The starting design was a 125-residue nanobody (VHH) modelled against a bacterial DUF3052 domain-containing protein, with its three CDRs and part of its framework resting on a patch of helix, strand and loop. Nothing was measured in the lab: every structure and every effect here came from computer prediction.

Target sequence: MAGYSGTPLVKKLGIKDGFTVRFEHAPSHLSDLIGPLPAGVTEASVNCDFIHAFYKDRTLFESELGAFMDAIKRDGMIWISWPKKASKVPTDMTEDVVREVALPLGLVDVKVCAVDEVWSGLKLVIRKELR

Starting nanobody: EVQLQASGGGFVQPGGSLRLSCAASGYTSNFALSGWFRQAPGKEREFVSAITVVNPRITYYADSVKGRFTISRDNSKNTVYLQMNSLRAEDTATYYCAPIYARSASDGGEEYLYWGQGTQVTVSS

The predicted pose of the binder on its target:
């Protein structure tokens, strides 16, 4: 039986060549988890193809999501990560909380993935009918 | 039952301005955004602009109207406005406002967009 190895995190997240990316509140080991970025990827605070933000605190998440929506391109993506229940990390964030906060703003959830043993992520995009 | 009423249309020359209003009345609704749509004769109805009904205030614009149209809301009046500047002949249409509901992609199917009466905008020399 051939060994199964998961899709690389960079591919699961959908980071592509030439993307402008932004990370917020990321754990220090995130770059090790993602590995090499595709060619031409740069970091910026505005006009981003990709934003990945990490939250343990719902109130902080609620206060910052609007700014990410201002910073993202219309066809870009926002990944929100929170600690899994099994990690035992104190948090009031859940997958349902991410939806409760994001969906009323015109975002739609596309995909869930694990970032690592601690962090889950939910991919959000602007609904197609609003672009 | 909620009723969305669009008003403020009229005749205007190219380059002119109009301000449309969308007032909500009736029962409280749980819709996420108020949207403006338009339909010219013989064409499909198309998205124009939308704004969130609660904070944070997030706005959306179709490419064809960006920089010319501005959407806003007045929470005290349950009213959404569409300021239309630099109007062009191609903006001629019946304009509608409609609720947009929050939906997960996993919920399937599209929401019904309930269309009330529209308001006519005519841009002509």
């Amino acid at each position: 039986m051939a060994g199964y190895s998961g899709t690389p995190l960079v591919k699961k997240l959908g980071i592509k060549d030439g993307f402008t990316v932004r990370f917020e509140h990321a754990p220090s080991h995130l770059s090790d988890l993602i590995g090499p970025l595709p060619a031409g990827v740069t970091e910026a605070s505005v006009n981003c193809d990709f934003i990945h933000a990490f939250y343990k605190d719902r109130t902080l998440f609620e206060s910052e999501l609007g700014a990410f929506m201002d910073a993202i391109k219309r066809d870009g993506m926002i990944w929100i990560s929170w600690p899994k229940k099994a990690s035992k990390v104190p948090t009031d964030m859940t997958e349902d909380v991410v939806r409760e906060v994001a969906l009323p703003l015109g975002l739609v959830d596309v995909k869930v993935c694990a970032v690592d043993e601690v962090w889950s992520g939910l991919k959000l995009v602007i609904r197609k009918e609003l672009r | 039952e909620v009723q969305l009423q669009a008003s403020g249309g009229g005749f205007v020359q190219p380059g002119g301005s109009l301000r449309l209003s969308c007032a909500a009345s009736g029962y409280t609704s749980n819709f996420a955004l108020s949207g403006w749509f338009r339909q010219a004769p013989g064409k499909e109805r198309e998205f124009v602009s939308a704004i969130t009904v609660v904070n944070p205030r997030i706005t959306y614009y179709a490419d064809s109207v960006k920089g010319r149209f501005t959407i806003s809301r007045d929470n005290s009046k349950n009213t959404v406005y569409l300021q239309m500047n630099s109007l062009r002949a191609e903006d001629t249409a019946t304009y509608y406002c409609a609720p947009i509901y929050a939906r997960s992609a996993s919920d399937g199917g599209e929401e019904y967009l309930y269309w009330g009466q529209g308001t006519q905008v005519t841009v002509s020399s």

Numbering runs sequentially along each chain and follows no antibody scheme. In CDR1, A32 lay against target P104. In CDR2, T52 and P56 rested on target L105, and I58 on target M69. Framework F47 and Y60 covered target L130, and Y60 also touched target I126 and hydrogen-bonded to the backbone of target L105. Framework D63 formed a salt bridge with target R74, although the binder's K66 put a second positive charge nearby. In CDR3, Y101 made a backbone hydrogen bond to target R127, A102 sat against target L103 and P104, and S104 hydrogen-bonded to target D109. Each variant was built on the best design so far, called the parent sequence, and compared with it.

The first variant, T52P+N55T+I58Y in CDR2, scored far below the parent sequence. P52 still rested on target L105, and T55 grazed that leucine, whereas N55 had had no steady partner. Y58 left target M69 for G66 and L105. Elsewhere, binder P56 lost target L105, binder L33 gained target G66's distant sequence neighbor G106, and binder K66 was no longer close to target R74. A bulky tyrosine or a rigid proline may have disturbed the loop's hydrophobic fit, but their effects could not be separated.

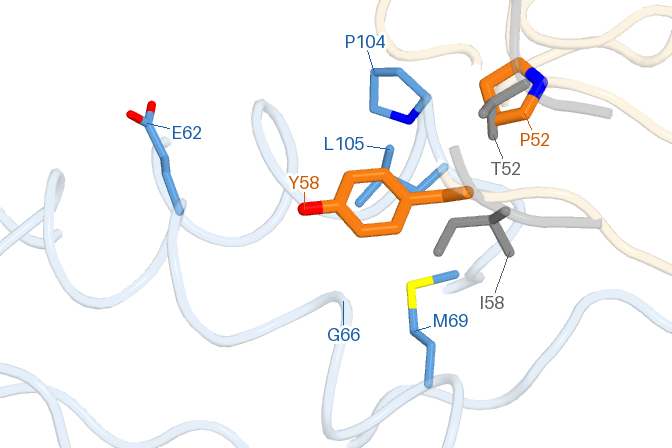
I58Y and T52P near target G66, M69, P104 and L105, with old side chains in gray, new ones in orange and target residues in blue. Only one of the repeated predictions is pictured each time, with dashes for its possible hydrogen bonds; the text follows the consensus of the predictions, so the two can differ.

A105S+E111P+Y112E, in CDR3, was predicted to boost binding. Binder A105 had only brushed target V108 and D109, whereas S105 settled against D109 and formed hydrogen bonds involving both its own backbone and the aspartate's. Serine adds a hydroxyl with little bulk, which plausibly suited this polar spot on a target strand. Binder positions 111 and 112 had no steady target contact before or after, though they could have affected the loop's shape. All three replacements were carried forward into the new parent sequence.

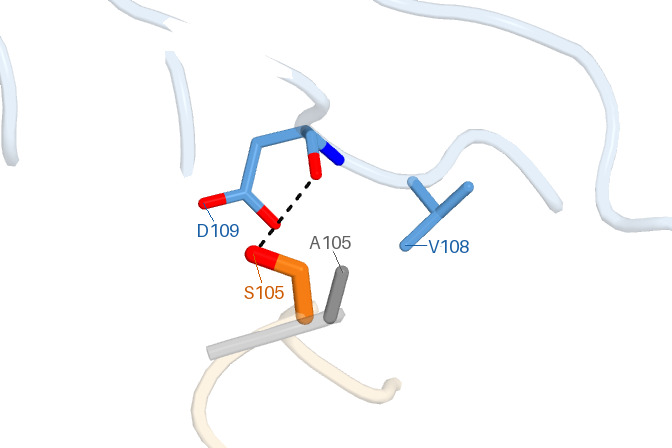
A105S beside target V108 and D109.

The calculation strongly disfavored A102P. This CDR3 alanine had fitted against target L103 and P104, and with proline the nanobody could no longer be placed with confidence. Proline is also nonpolar, but it restricts the backbone and removes an amide hydrogen, which may have been incompatible with this part of the loop.

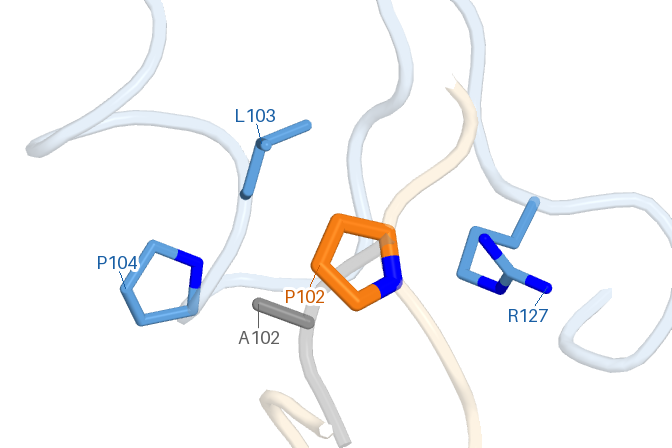
A102P with target L103, P104 and R127.

V54G, in CDR2, was predicted to diminish binding sharply. The valine had no steady contact with the target and the variant had no reliable docking position, so contacts did not explain the result. Glycine might have loosened the loop that presented T52, P56 and I58.

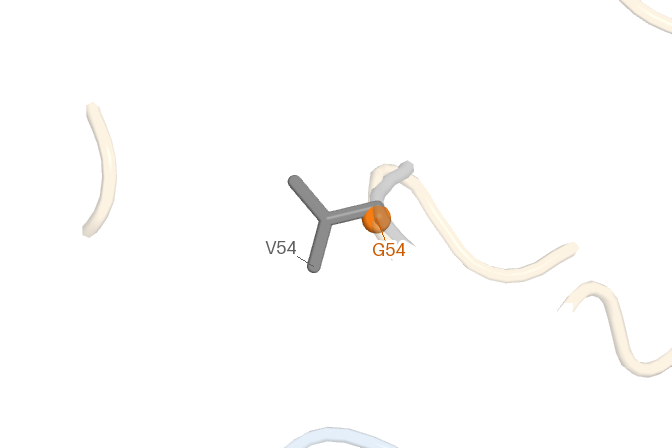
V54G laid onto the parent's pose, with no target residue close enough to be drawn.

With I100D in CDR3, the design scored far below the parent sequence. The isoleucine had made only glancing contact with target R127 and L130, and no dependable complex emerged for the aspartate. An acid near an arginine can look attractive, but the cost of shielding its charge from water beside a leucine may have outweighed any benefit.

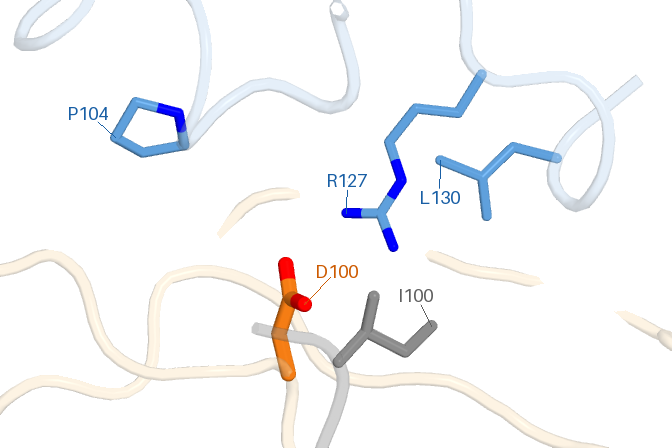
I100D superimposed on the parent's pose, near target P104, R127 and L130.

S105A, which restored the original alanine while keeping P111 and E112, was predicted to destabilize the complex greatly. The serine had been hydrogen-bonded to target D109, and without its hydroxyl the binding arrangement became uncertain. This variant isolated one member of the earlier triple replacement: the parent sequence depended on S105, and the other two changes did not sustain the gain by themselves.

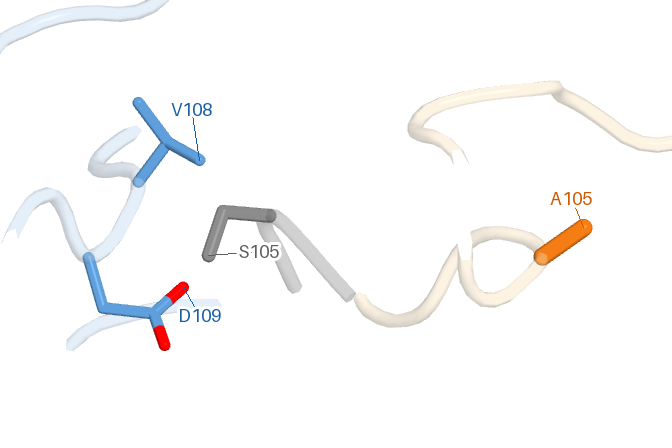
S105A laid onto the parent's pose beside target V108 and D109.

A102D was heavily disfavored by the calculation. Where the binder's alanine had offered a methyl group to target L103 and P104, the variant offered a carboxylate, and it found no convincing placement. Those two nonpolar target side chains could do little to compensate a charge, which was a likely reason.

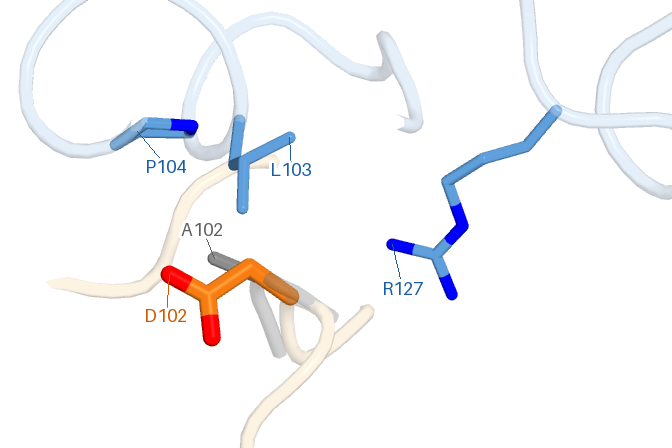
A102D overlaid on the parent's pose, with target L103, P104 and R127.

The CDR3 combination A102P+R103Y+S105G was predicted to diminish binding severely. It altered the alanine on target L103 and P104, an arginine that lightly touched target L103, L107, V108 and R127, and the serine bonded to target D109. The resulting model was too uncertain to supply new contacts. A102P had already been very costly alone, so little could be learned about the tyrosine or glycine.

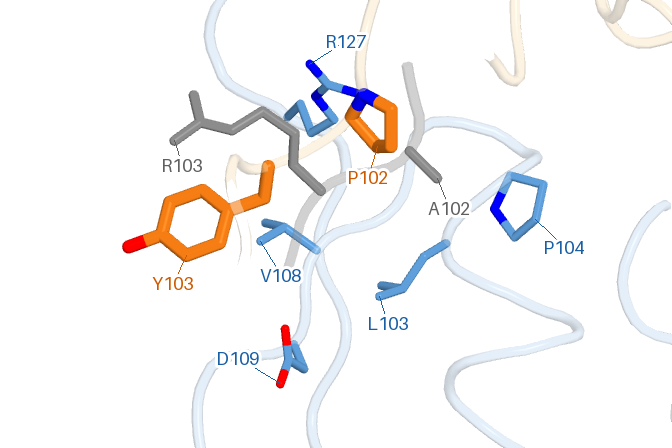
R103Y and A102P laid onto the parent's pose, near target L103, P104, V108, D109 and R127.

R103K kept the positive charge at that CDR3 position and scored far below the parent sequence. The lysine made a backbone hydrogen bond to target R127 in place of the arginine's light contacts, so the contacts alone did not account for the drop. Charge was evidently not enough, and arginine's longer reach or flat guanidinium group may have helped organize the loop.

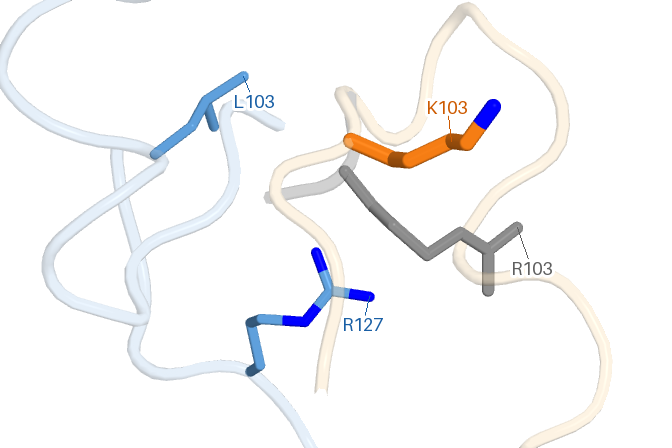
R103K next to target L103 and R127.

At the same position, R103V was predicted to destabilize the complex markedly. The arginine's loose association with the target around V108 and R127 gave way to a model with no trustworthy orientation. A short, branched side chain apparently could not stand in either, consistent with a need for something particular to arginine.

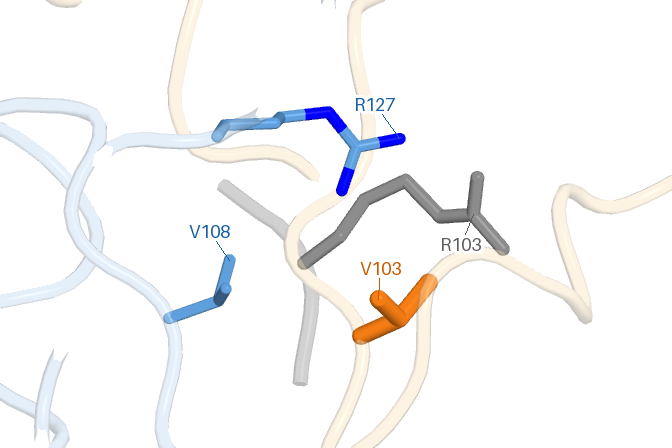
R103V with target V108 and R127.

The calculation strongly disfavored I100Y+R103Q+S105R, all in CDR3. In the parent sequence, I100 and R103 had both skimmed target R127 while S105 held target D109, but the variant could not be docked reliably. An arginine near that aspartate might suggest a salt bridge, yet none was established. All three positions had been sensitive individually, so no single replacement could be blamed.

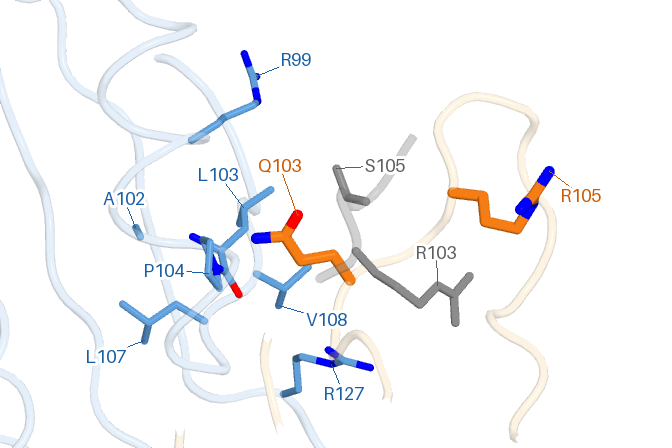
R103Q and S105R overlaid on the parent's pose, with target residues including R99, L103, V108 and R127.

L113Y, further along CDR3, was predicted to stabilize the complex. The leucine had no steady target contact, while the tyrosine just reached target E129. An aromatic ring with a polar tip may suit that charged loop better than leucine, although so faint a contact was only a partial explanation. The replacement was carried forward. In this new parent sequence, binder R103 lay against target R127 despite their like charges, binder L33 rested on target L130, and binder A102 kept its contact with target L103.

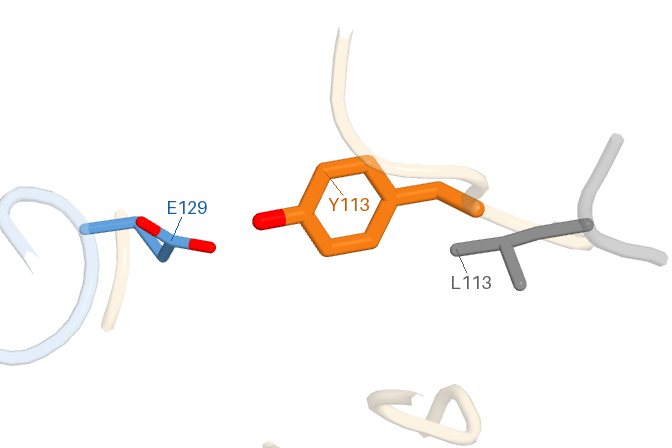
L113Y near target E129.

R103V, now made in the Y113 background, scored far below the parent sequence. It removed the arginine lying against target R127 and left no well-defined complex. Two arginines can stack their guanidinium groups despite the repulsion, which valine cannot mimic. Since valine had also fared badly before that contact became firm, a role in loop shape remained plausible too.

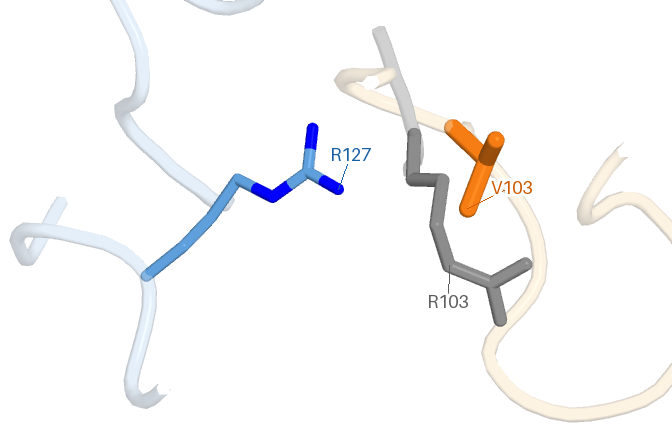
R103V laid onto the parent's pose beside target R127.

I58V+S105V+P111L was predicted to diminish binding greatly. It shortened the CDR2 side chain on target M69, removed the CDR3 hydroxyl at target D109, and replaced a proline that by now grazed target R127 and E129. No credible arrangement was found. Losing the hydroxyl could have been sufficient, judging from S105A, but the other replacements were not tested alone.

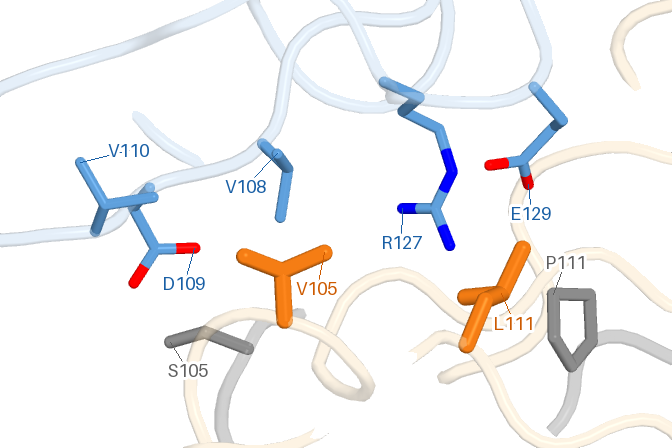
S105V and P111L with target V108, D109, V110, R127 and E129.

A50Y+A102T+S105H, spanning CDR2 and CDR3, was heavily disfavored by the calculation. Three small binder residues grew at once: A50 at the edge of target L130, A102 on target L103, and S105 on target D109. The variant's position on the target was unresolved. Crowding was a reasonable guess, though it could not be assigned to any one site.

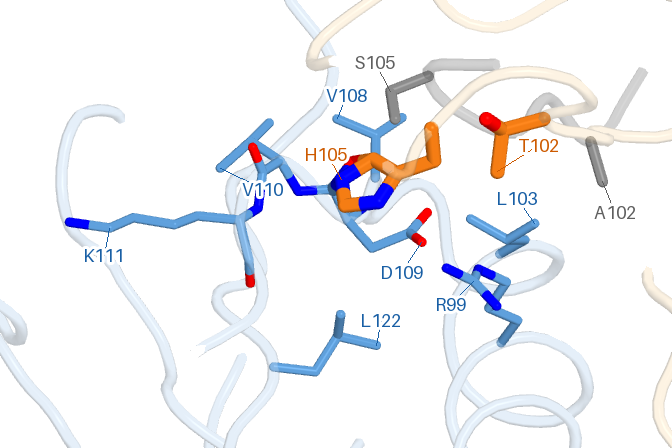
S105H and A102T among target residues including R99, L103, V108 and D109.

For A32S+L33Y+S105G, the prediction was a greatly destabilized complex. The nanobody adopted a different pose, in which CDR1 residue Y33 lay on target L103 and V108 and hydrogen-bonded to target D109, whereas L33 had rested on target L130. Binder S32 and G105 had no steady contacts, giving up target P104 and D109 respectively. The tyrosine's new interactions looked sensible locally, but apparently did not make up for the arrangement that was lost.

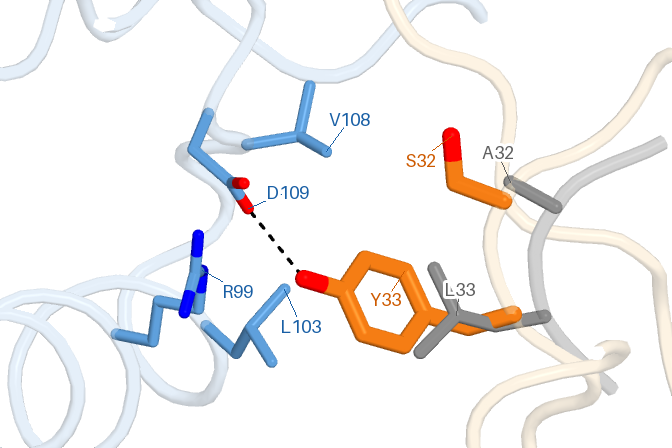
L33Y and A32S, with the old binder laid onto the new pose, near target R99, L103, V108 and D109.

A32L+L33F+S104R scored far below the parent sequence. The two CDR1 replacements enlarged side chains already touching target P104 and L130, and the CDR3 replacement removed a serine hydrogen-bonded to target D109. The prediction did not settle on a binding mode. Added hydrophobic surface and a complementary charge may simply have needed more room than these sites offered.

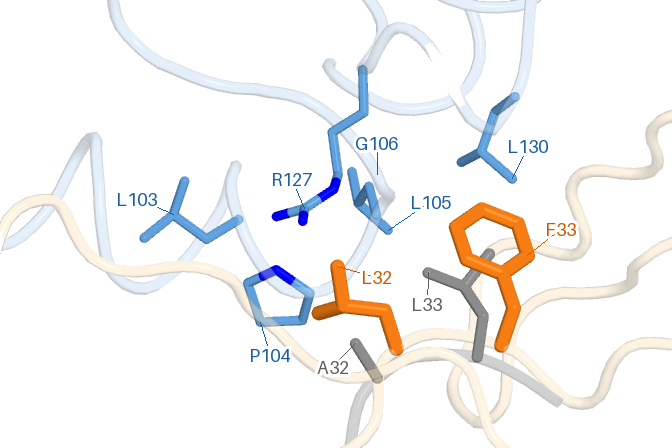
L33F and A32L with target L103, P104, L105, G106, R127 and L130.

P56F+R103I+S105R was predicted to diminish binding, clearly but not drastically. In CDR2, F56 touched target G66, whereas the proline had touched target L105. In CDR3, I103 stayed against target R127 without the like-charge pairing, and R105 retained a backbone hydrogen bond to target D109 but lost the serine's other interactions there. Binder Y60 also gained a contact with target G106. The poorer fit at target D109 may have contributed, and removing an apparent charge clash did not rescue the combination.

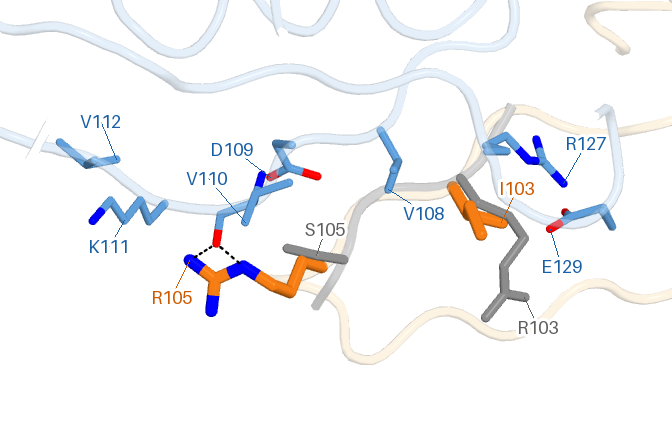
R103I and S105R with target residues including V108, D109, R127 and E129.

The best design overall was the starting nanobody with A105S+E111P+Y112E+L113Y, which scored far above the start and had a confidently predicted interface.

Final sequence: EVQLQASGGGFVQPGGSLRLSCAASGYTSNFALSGWFRQAPGKEREFVSAITVVNPRITYYADSVKGRFTISRDNSKNTVYLQMNSLRAEDTATYYCAPIYARSSSDGGEPEYYWGQGTQVTVSS

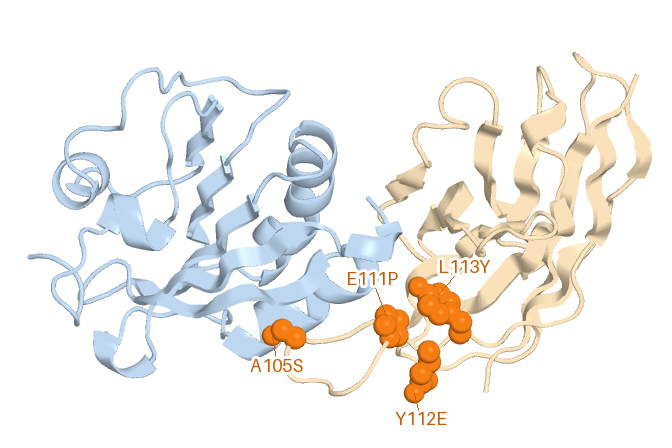
The whole final complex, with the target in pale blue, the binder in pale orange and side chains that differ from the start as orange spheres.

Taken together, the predictions favored a binder that covered the target's nonpolar patch closely and met target D109 with small polar side chains. On the binder, S104 and S105 supplied those hydrogen bonds, with the clearest evidence for serine at 105. The rest of CDR3 did best with hydrophobic I100, small A102 against target L103, arginine at 103 beside target R127, the Y101 backbone bond to that same residue, and tyrosine at 113 near target E129. Binder P111 and E112 were retained, but their individual value remained unknown.

Around that loop, the favored design kept binder A32 on target P104, T52 and P56 on target L105, I58 on target M69, the hydrophobic or aromatic L33, F47 and Y60 around target L130, and acidic D63 opposite target R74. These assignments rested on modelled contacts, since none was tested by a single replacement. The predictions argued against aspartate at binder positions 100 or 102, proline at 102, glycine at 54, even a conservative lysine at 103, loss of the serine at 105, and combinations that put bulky side chains where small ones already fitted.